# Side-chain replacements in a minibinder against NuoE

The starting design is a 94-residue minibinder that rests its first, second and fifth helices against a mostly helical surface of NADH-quinone oxidoreductase subunit NuoE.

Target sequence: MKKLDNLISEYKRGECKLITLFKEIVKSKGFLSFENLNYLSKNLDIPLAKLYTTASFYSFIPTAKKGKYIIRVCNNLSCNLNGSENIIEVLKKELKINLGETTGDGKFSLELTSCIGQCDSAPAMMINNKIYTKLDKTKIRRILRELK

Starting binder: GDDEAKEFFKYLIVLLAKYGDDELKELAEYAIEEFGDDFKNELKSLYKEAEKEDPKKDIKKQIKKRKKAKKKTKSEFKKRFYATAINLLELLLN

Modelled complex:
């Protein structure tokens, strides 16, 4: 609330953008709830339906920018215990991107996902519709090289 | 198909940039910045295309076309996209 109220004041002065407010709510609360959007509506004097519509459209921009190959790594506790966090760092290094980003050539996107049913064959990842299991750095580099 | 949705996405961005209020223009600017200079160059010809004698008539035509596309598609992603796009186009009319 206090940090959001500061950003609301900055927005009213033209010092930040509406997307900045949306990103702060998601960062601190995890999602854009009706309560948060209604709070913005009252404080900014912007109709709630308009805020909802703009927030919805912002959500499509990352999806429309997704790469040819979307790499999804499971973030469940069982997968983490079997080393999924290590392969996430390998992927970040190999692709030179962070989670939620797409490589500069538009080839790869990197995401976290819910369980893909391969925790007993971890570390595992899904690229588009294919599942790859028992991953290590060497296998990951080979898989990425073979995808055209 | 997918090409039609991508071309419409570009035209939607142009309409928001040309005819939107402050918040809708900001949305368009964010999208352009996120996709970079190649995307920005692709929009240049669409800005001229969007300069209609009656822009509201064109926007109403786009709403009608996207409502039809929404009914035809089996893709849940495209249904959500078209629903949001229709709402944005309706905001431009008001």
């Amino acid at each position: 609330m206090k940090k959001l109220d500061n950003l609301i004041s900055e927005y009213k002065r033209g010092e930040c953008k509406l997307i900045t407010l949306f990103k702060e709510i998601v960062k601190s609360k995890g999602f854009l709830s009706f309560e948060n959007l209604n709070y913005l509506s009252k404080n900014l004097d912007i109709p709630l339906a308009k805020l909802y519509t703009t927030a919805s459209f912002y959500s499509f921009i990352p999806t429309a920018k997704k790469g040819k190959y979307i790499i999804r790594v499971c973030n469940n506790l069982s997968c983490n215990l079997n080393g999924s966090e290590n392969i996430i760092e390998v992927l970040k290094k190999e692709l030179k991107i962070n989670l939620g980003e797409t490589t500069g050539d538009g080839k790869f996107s990197l995401e976290l996902t819910s369980c893909i049913g391969q925790c007993d064959s971890a570390p595992a990842m899904m690229i588009n519709n294919k599942i790859y299991t028992k991953l290590d750095k060497t296998k990951i580099r080979r898989i990425l090289r073979e995808l055209k | 198909g997918d090409d039609e949705a991508k071309e419409f996405f570009k035209y939607l961005i142009v309409l928001l940039a040309k005819y939107g209020d402050d918040e809708l223009k900001e949305l368009a600017e964010y999208a352009i910045e996120e996709f970079g200079d190649d995307f920005k160059n692709e929009l240049k010809s669409l800005y001229k295309e969007a300069e209609k004698e009656d822009p509201k008539k064109d926007i109403k035509k786009q709403i009608k076309k996207r409502k039809k596309a929404k009914k035809k598609t089996k893709s849940e992603f495209k249904k959500r996209f078209y629903a949001t796009a229709i709402n944005l186009l309706e905001l431009l009319l008001n």

The binder's Phe9, Leu12, Leu27, Thr84 and Leu88 surround target Phe57, while its Tyr30 lies against target Ile19, Tyr58 and Ile61. Binder Asp21 and Glu23 form salt bridges with target Lys50.

Every structure here, and every gain, loss or tie, is computed rather than measured. Each mutant is built from and compared with the current lead, the best design so far. All replacements are in the binder.

## Isoleucine 13 to leucine, leucine 27 to asparagine

Would these replacements strengthen the binder's predicted grip?

Result: No, they weaken it greatly, and no reliable pose emerges. Binder Ile13 only grazes target Phe57, but Leu27 packs against target Thr54, Phe57 and Tyr58. Polar asparagine probably suits that aromatic patch poorly, though neither replacement is tested alone.

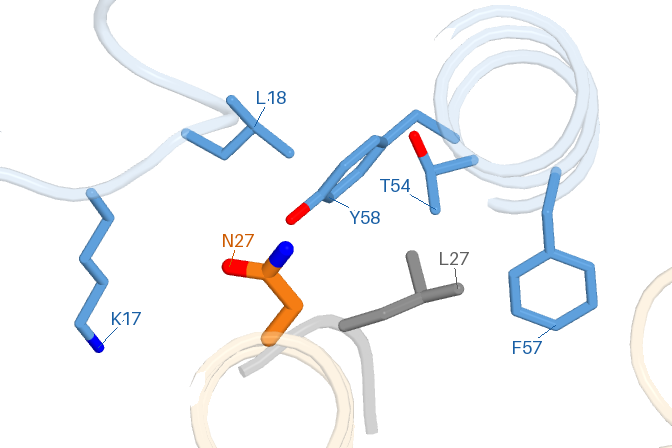
Leucine 27 to asparagine, overlaid on the earlier pose near target Thr54, Phe57 and Tyr58, with the old side chain gray, the new orange and the target blue. Here and below, any dashes link polar atoms that lie close in one sampled model; the text follows the consensus of the predictions, so the two can differ.

## Leucine 16 to methionine, arginine 80 to asparagine

Is this pair predicted to enhance affinity, reduce it or be neutral?

Result: Affinity-enhancing, so this mutant becomes the current lead. Flexible Met16 reaches target Phe57, whereas Leu16 has no steady contact. Asn80 gives up most of arginine's packing on target Phe60. Binder Ala31 also gains Phe57 as Leu12 loses it. Better packing around that ring may explain the gain.

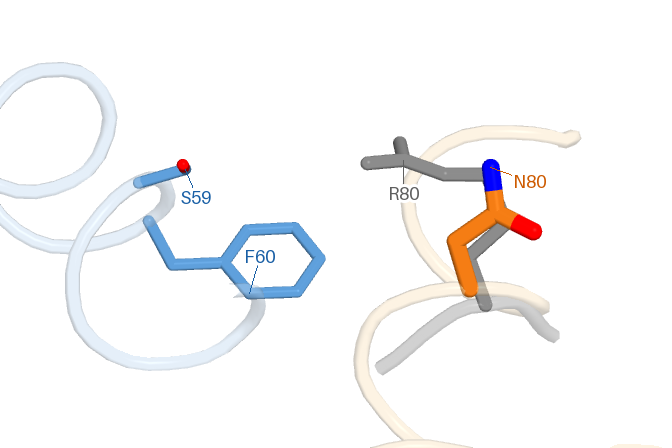
Arginine 80 to asparagine, beside target Ser59 and Phe60.

## Glutamate 23 to glutamine, phenylalanine 35 to tryptophan

In what direction, if any, would predicted binding move?

Result: It stays about level, and the current lead remains. Neutral Gln23 keeps the hydrogen bond to target Tyr11 and trades the Lys50 salt bridge for a hydrogen bond, perhaps an adequate substitute, while losing Leu18. Trp35 keeps target Ala64 but loses Lys65.

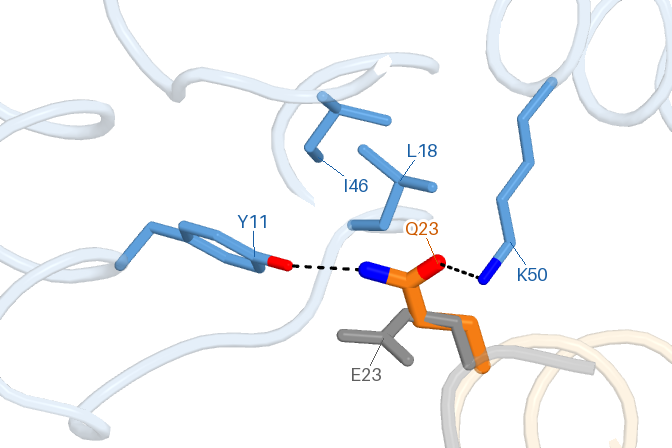
Glutamate 23 to glutamine, with target Tyr11, Leu18 and Lys50.

## Tyrosine 30 to glutamine, glutamate 34 to methionine

Would this mutant hold the target more tightly in the model?

Result: No, its grip weakens. Binder Tyr30 spans target Ile19, Lys23, Tyr58 and Ile61, whereas Gln30 keeps only Ile19. Met34 retains target Ile61 and adds Pro62 but forfeits a salt bridge with Lys65. Either loss could contribute.

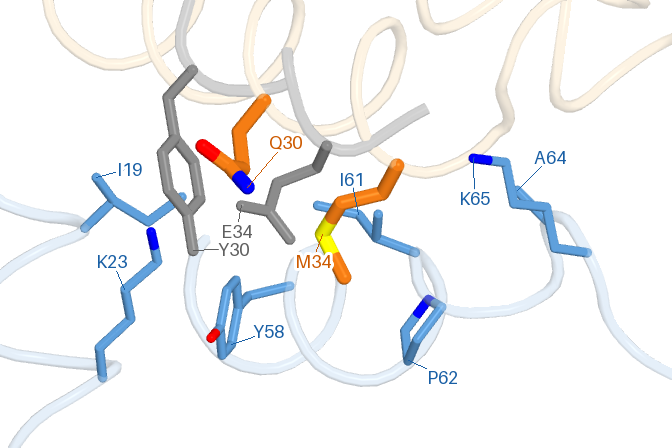
Tyrosine 30 to glutamine and glutamate 34 to methionine, near target Ile19, Tyr58, Ile61 and Lys65.

## Tyrosine 30 to aspartate, asparagine 87 to threonine

How would you categorise the predicted effect on affinity?

Result: Affinity-reducing. Asp30 gains a salt bridge with target Lys17 and a hydrogen bond to Tyr58, but leaves Ile19, Lys23 and Ile61. Thr87 largely loses asparagine's packing on target Thr53, and binder Asp21 loses its salt bridge. The new polar bonds apparently cannot make up for these losses.

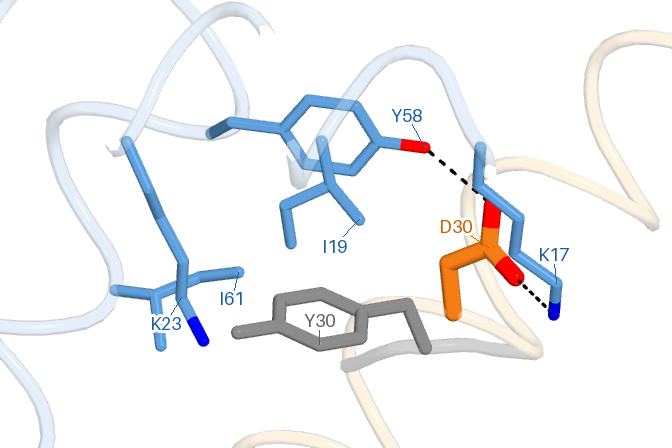
Tyrosine 30 to aspartate, with target Lys17, Ile19, Tyr58 and Ile61.

## Phenylalanine 35 to tyrosine, leucine 88 to phenylalanine

Which way, if at all, would modelled binding shift?

Result: Sharply downward, with no dependable pose. In the current lead, Phe35 meets target Ala64 and Lys65, while Leu88 fits against target Thr53 and Phe57. Position 35 has already accommodated tryptophan, so crowding by the rigid ring at 88 is the likelier, though unproven, explanation.

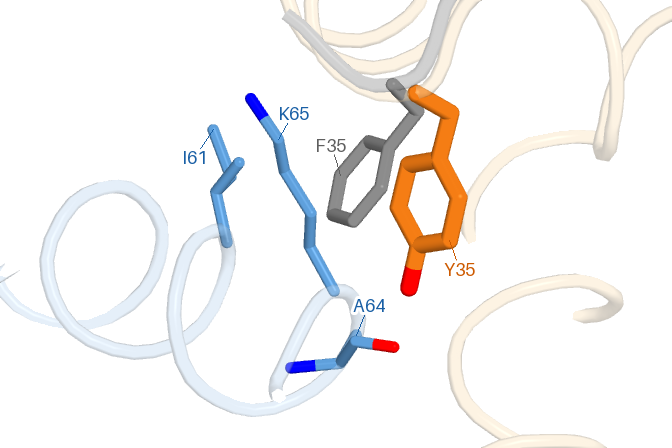
Phenylalanine 35 to tyrosine, near target Ile61, Ala64 and Lys65.

## Tyrosine 30 to leucine, phenylalanine 35 to tryptophan

Would these replacements tighten the computed grip?

Result: No, they loosen it. Leu30 preserves packing on target Ile19, Tyr58 and Ile61 but misses Lys23. Trp35 moves from target Ala64 and Lys65 to Pro62. Every mutant lacking Tyr30 has fallen behind, suggesting that its broad ring supplies more than hydrophobicity alone.

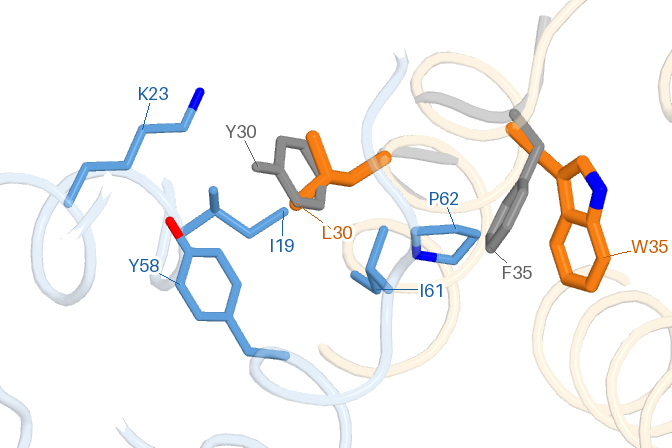
Tyrosine 30 to leucine and phenylalanine 35 to tryptophan, superposed near target Ile19, Lys23, Tyr58 and Pro62.

## Leucine 24 to lysine, asparagine 87 to tyrosine

Is this mutant expected to gain affinity, lose it or break even?

Result: It is expected to lose heavily, and cannot be placed with confidence. Binder Leu24 only brushes target Thr54, so it may mainly support the binder's fold, which a charge could disturb. Tyrosine might also be too bulky where Asn87 meets target Thr53.

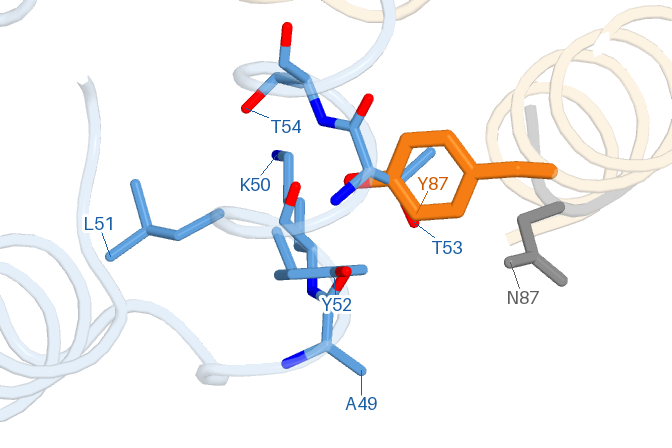
Asparagine 87 to tyrosine, overlaid on the earlier pose near target Lys50, Thr53 and Thr54.

## Leucine 24 to lysine, leucine 88 to methionine

Where would this pair send predicted binding?

Result: Far downward, again without a trustworthy pose. Lys24 is common to this mutant and the previous one, making it a suspect. However, Leu88, which packs on target Thr53 and Phe57, has also fared badly with both substitutes, so the blame remains unassigned.

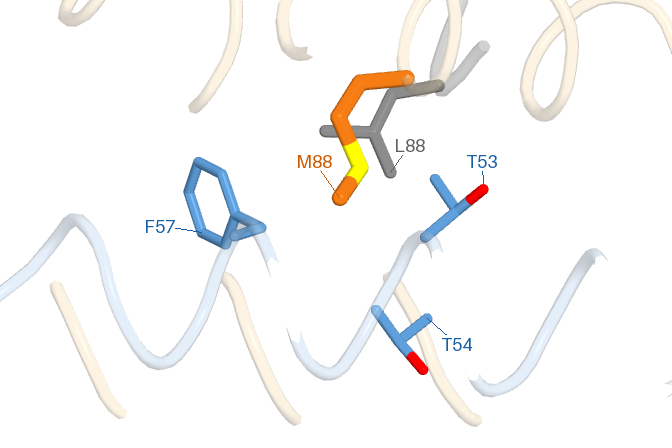
Leucine 88 to methionine, overlaid on the earlier pose beside target Thr53, Thr54 and Phe57.

## Phenylalanine 35 to methionine, phenylalanine 81 to tyrosine

Would the predicted hold on the target grow stronger?

Result: Yes, and this mutant becomes the current lead. Met35 packs on target Ala64 and Lys65, and Tyr81 on target Phe60, just as the phenylalanines do. Binder Leu12 regains target Phe57, but the contacts otherwise offer little explanation.

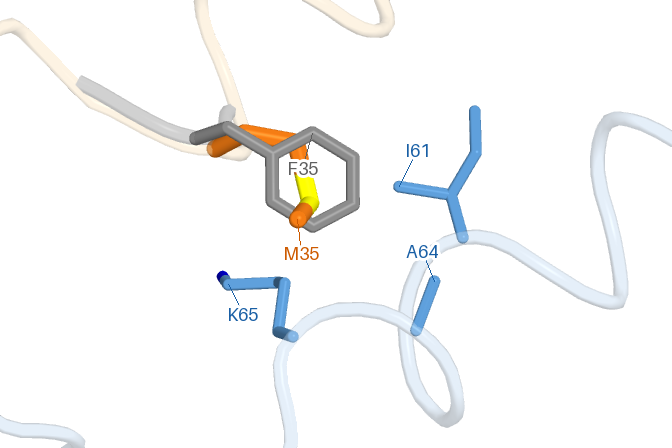
Phenylalanine 35 to methionine, superposed near target Ile61, Ala64 and Lys65.

## Glutamate 23 to aspartate, glutamate 26 to aspartate

Does the model class this pair as affinity-enhancing, affinity-reducing or neutral?

Result: Affinity-enhancing, and both replacements enter the current lead. Asp23 keeps glutamate's hydrogen bond to target Tyr11, salt bridge with Lys50 and contact with Leu18, while adding packing on Tyr11 and Lys50. Asp26 still touches target Lys17. Shorter acids may allow a closer fit without sacrificing charge.

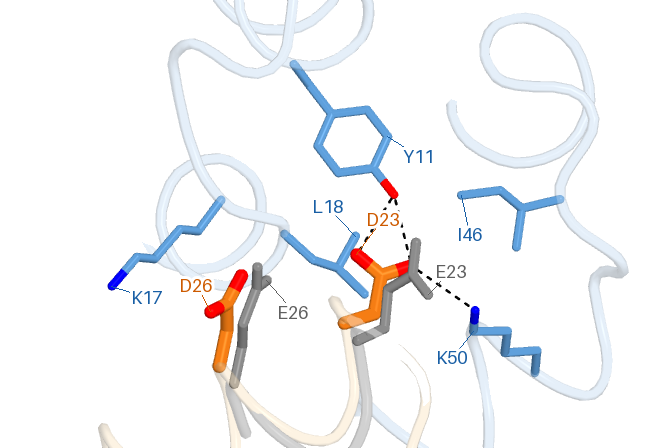
Glutamates 23 and 26 to aspartate, with target Tyr11, Lys17, Leu18 and Lys50.

## Asparagine 80 to arginine, tyrosine 81 to phenylalanine

In what direction, if any, would computed binding move?

Result: It stays roughly put, so the current lead stands. Both residues at binder position 80 merely skim target Phe60, and both rings at 81 pack against it. Binder Ala31 loses target Phe57. Neither the hydroxyl at 81 nor the choice at 80 appears decisive.

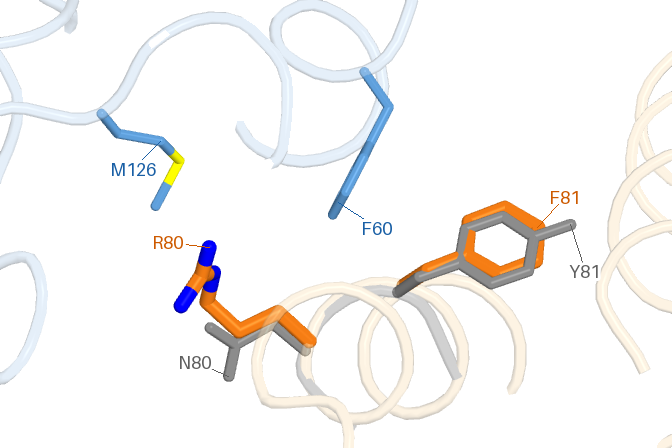
Asparagine 80 to arginine and tyrosine 81 to phenylalanine, superposed near target Phe60 and Met126.

## Methionine 35 to glutamine, leucine 91 to aspartate

Would these replacements firm up the modelled grip?

Result: No, it weakens. Met35 has no steady contact in the current lead, and Gln35 only grazes target Ile61 and Ala64. Asp91 loses leucine's packing on target Thr53 and scarcely reaches Lys50, while binder Asp23 loses its salt bridge to that lysine. Nonpolar packing at 91 seems more useful than another negative charge.

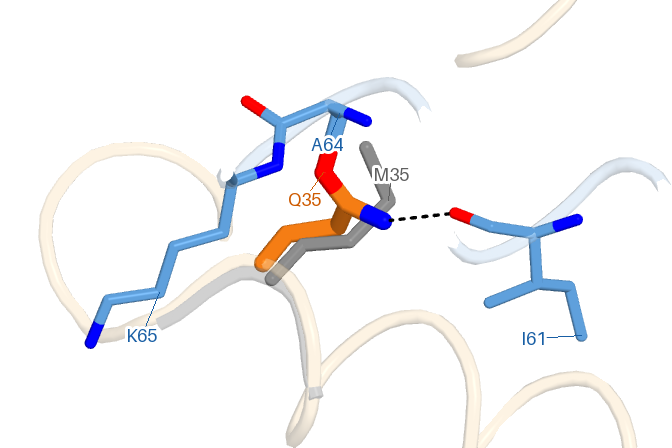
Methionine 35 to glutamine, superposed near target Ile61, Ala64 and Lys65.

## Leucine 12 to asparagine, asparagine 80 to arginine

Is the expected effect on affinity enhancing, reducing or neutral?

Result: About neutral, and neither replacement is kept. Asn12 drops leucine's contact with target Phe57, while Arg80 packs on target Phe60 and Gly104. Binder Glu34 and Phe77 also reach target Thr63 and Glu101, respectively. Gains may offset the loss, or Leu12 may be dispensable.

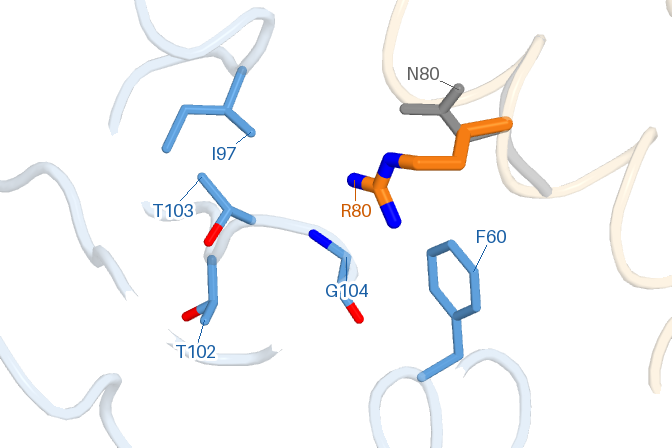
Asparagine 80 to arginine, superposed near target Phe60 and Gly104.

## Aspartate 23 to glutamate, tyrosine 81 to phenylalanine

Which way, if any, would this pair move predicted binding?

Result: Downward. Glu23 keeps the polar bonds to target Tyr11 and Lys50 but loses aspartate's packing on them and on Leu18. Phe81 still meets target Phe60 and has already appeared in a neutral mutant, which points toward the longer acid as the cause.

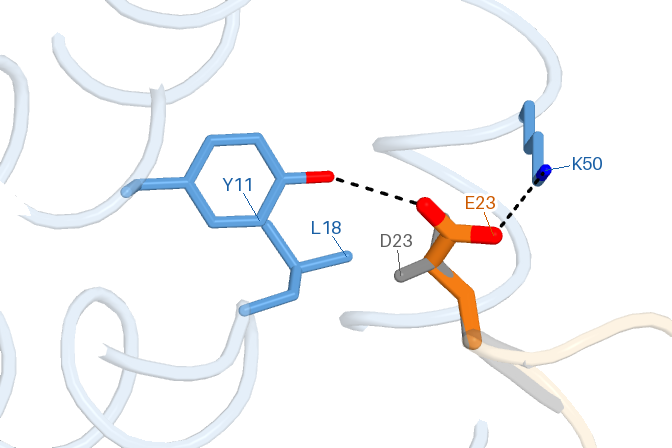
Aspartate 23 to glutamate, superposed near target Tyr11, Leu18 and Lys50.

## What the target wants from a binder

The best design carries Met16, Asp23, Asp26, Met35, Asn80 and Tyr81. Its interface is confidently modelled, and its predicted binding is far better than the starting design's.

Final binder: GDDEAKEFFKYLIVLMAKYGDDDLKDLAEYAIEEMGDDFKNELKSLYKEAEKEDPKKDIKKQIKKRKKAKKKTKSEFKKNYYATAINLLELLLN

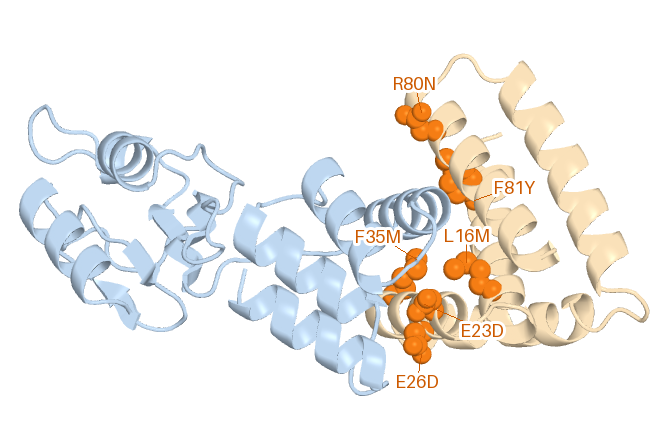
The final complex, with the target pale blue, the binder pale orange and the replaced side chains as orange spheres.

The predictions favor a largely nonpolar enclosure for target Phe57, built from binder Phe9, Leu12, Ile13, Met16, Leu27, Ala31, Thr84 and Leu88. They favor tyrosine at binder position 30 across target Ile19, Lys23, Tyr58 and Ile61, and aromatic rings at 77 and 81 against target Phe60. Near target Thr53, they favor keeping binder Asn87, Leu88 and Leu91. Target Lys50 suits acids at binder positions 21 and 23, preferably aspartate at 23, where it also fits against target Tyr11 and Leu18. Binder positions 12, 35 and 80 appear more forgiving.

Because the replacements come in pairs, individual blame is tentative. The predictions nevertheless argue against polar or charged substitutes for binder Leu24, Leu27 and Leu91, smaller side chains at 30, and bulky rings at 87 or 88.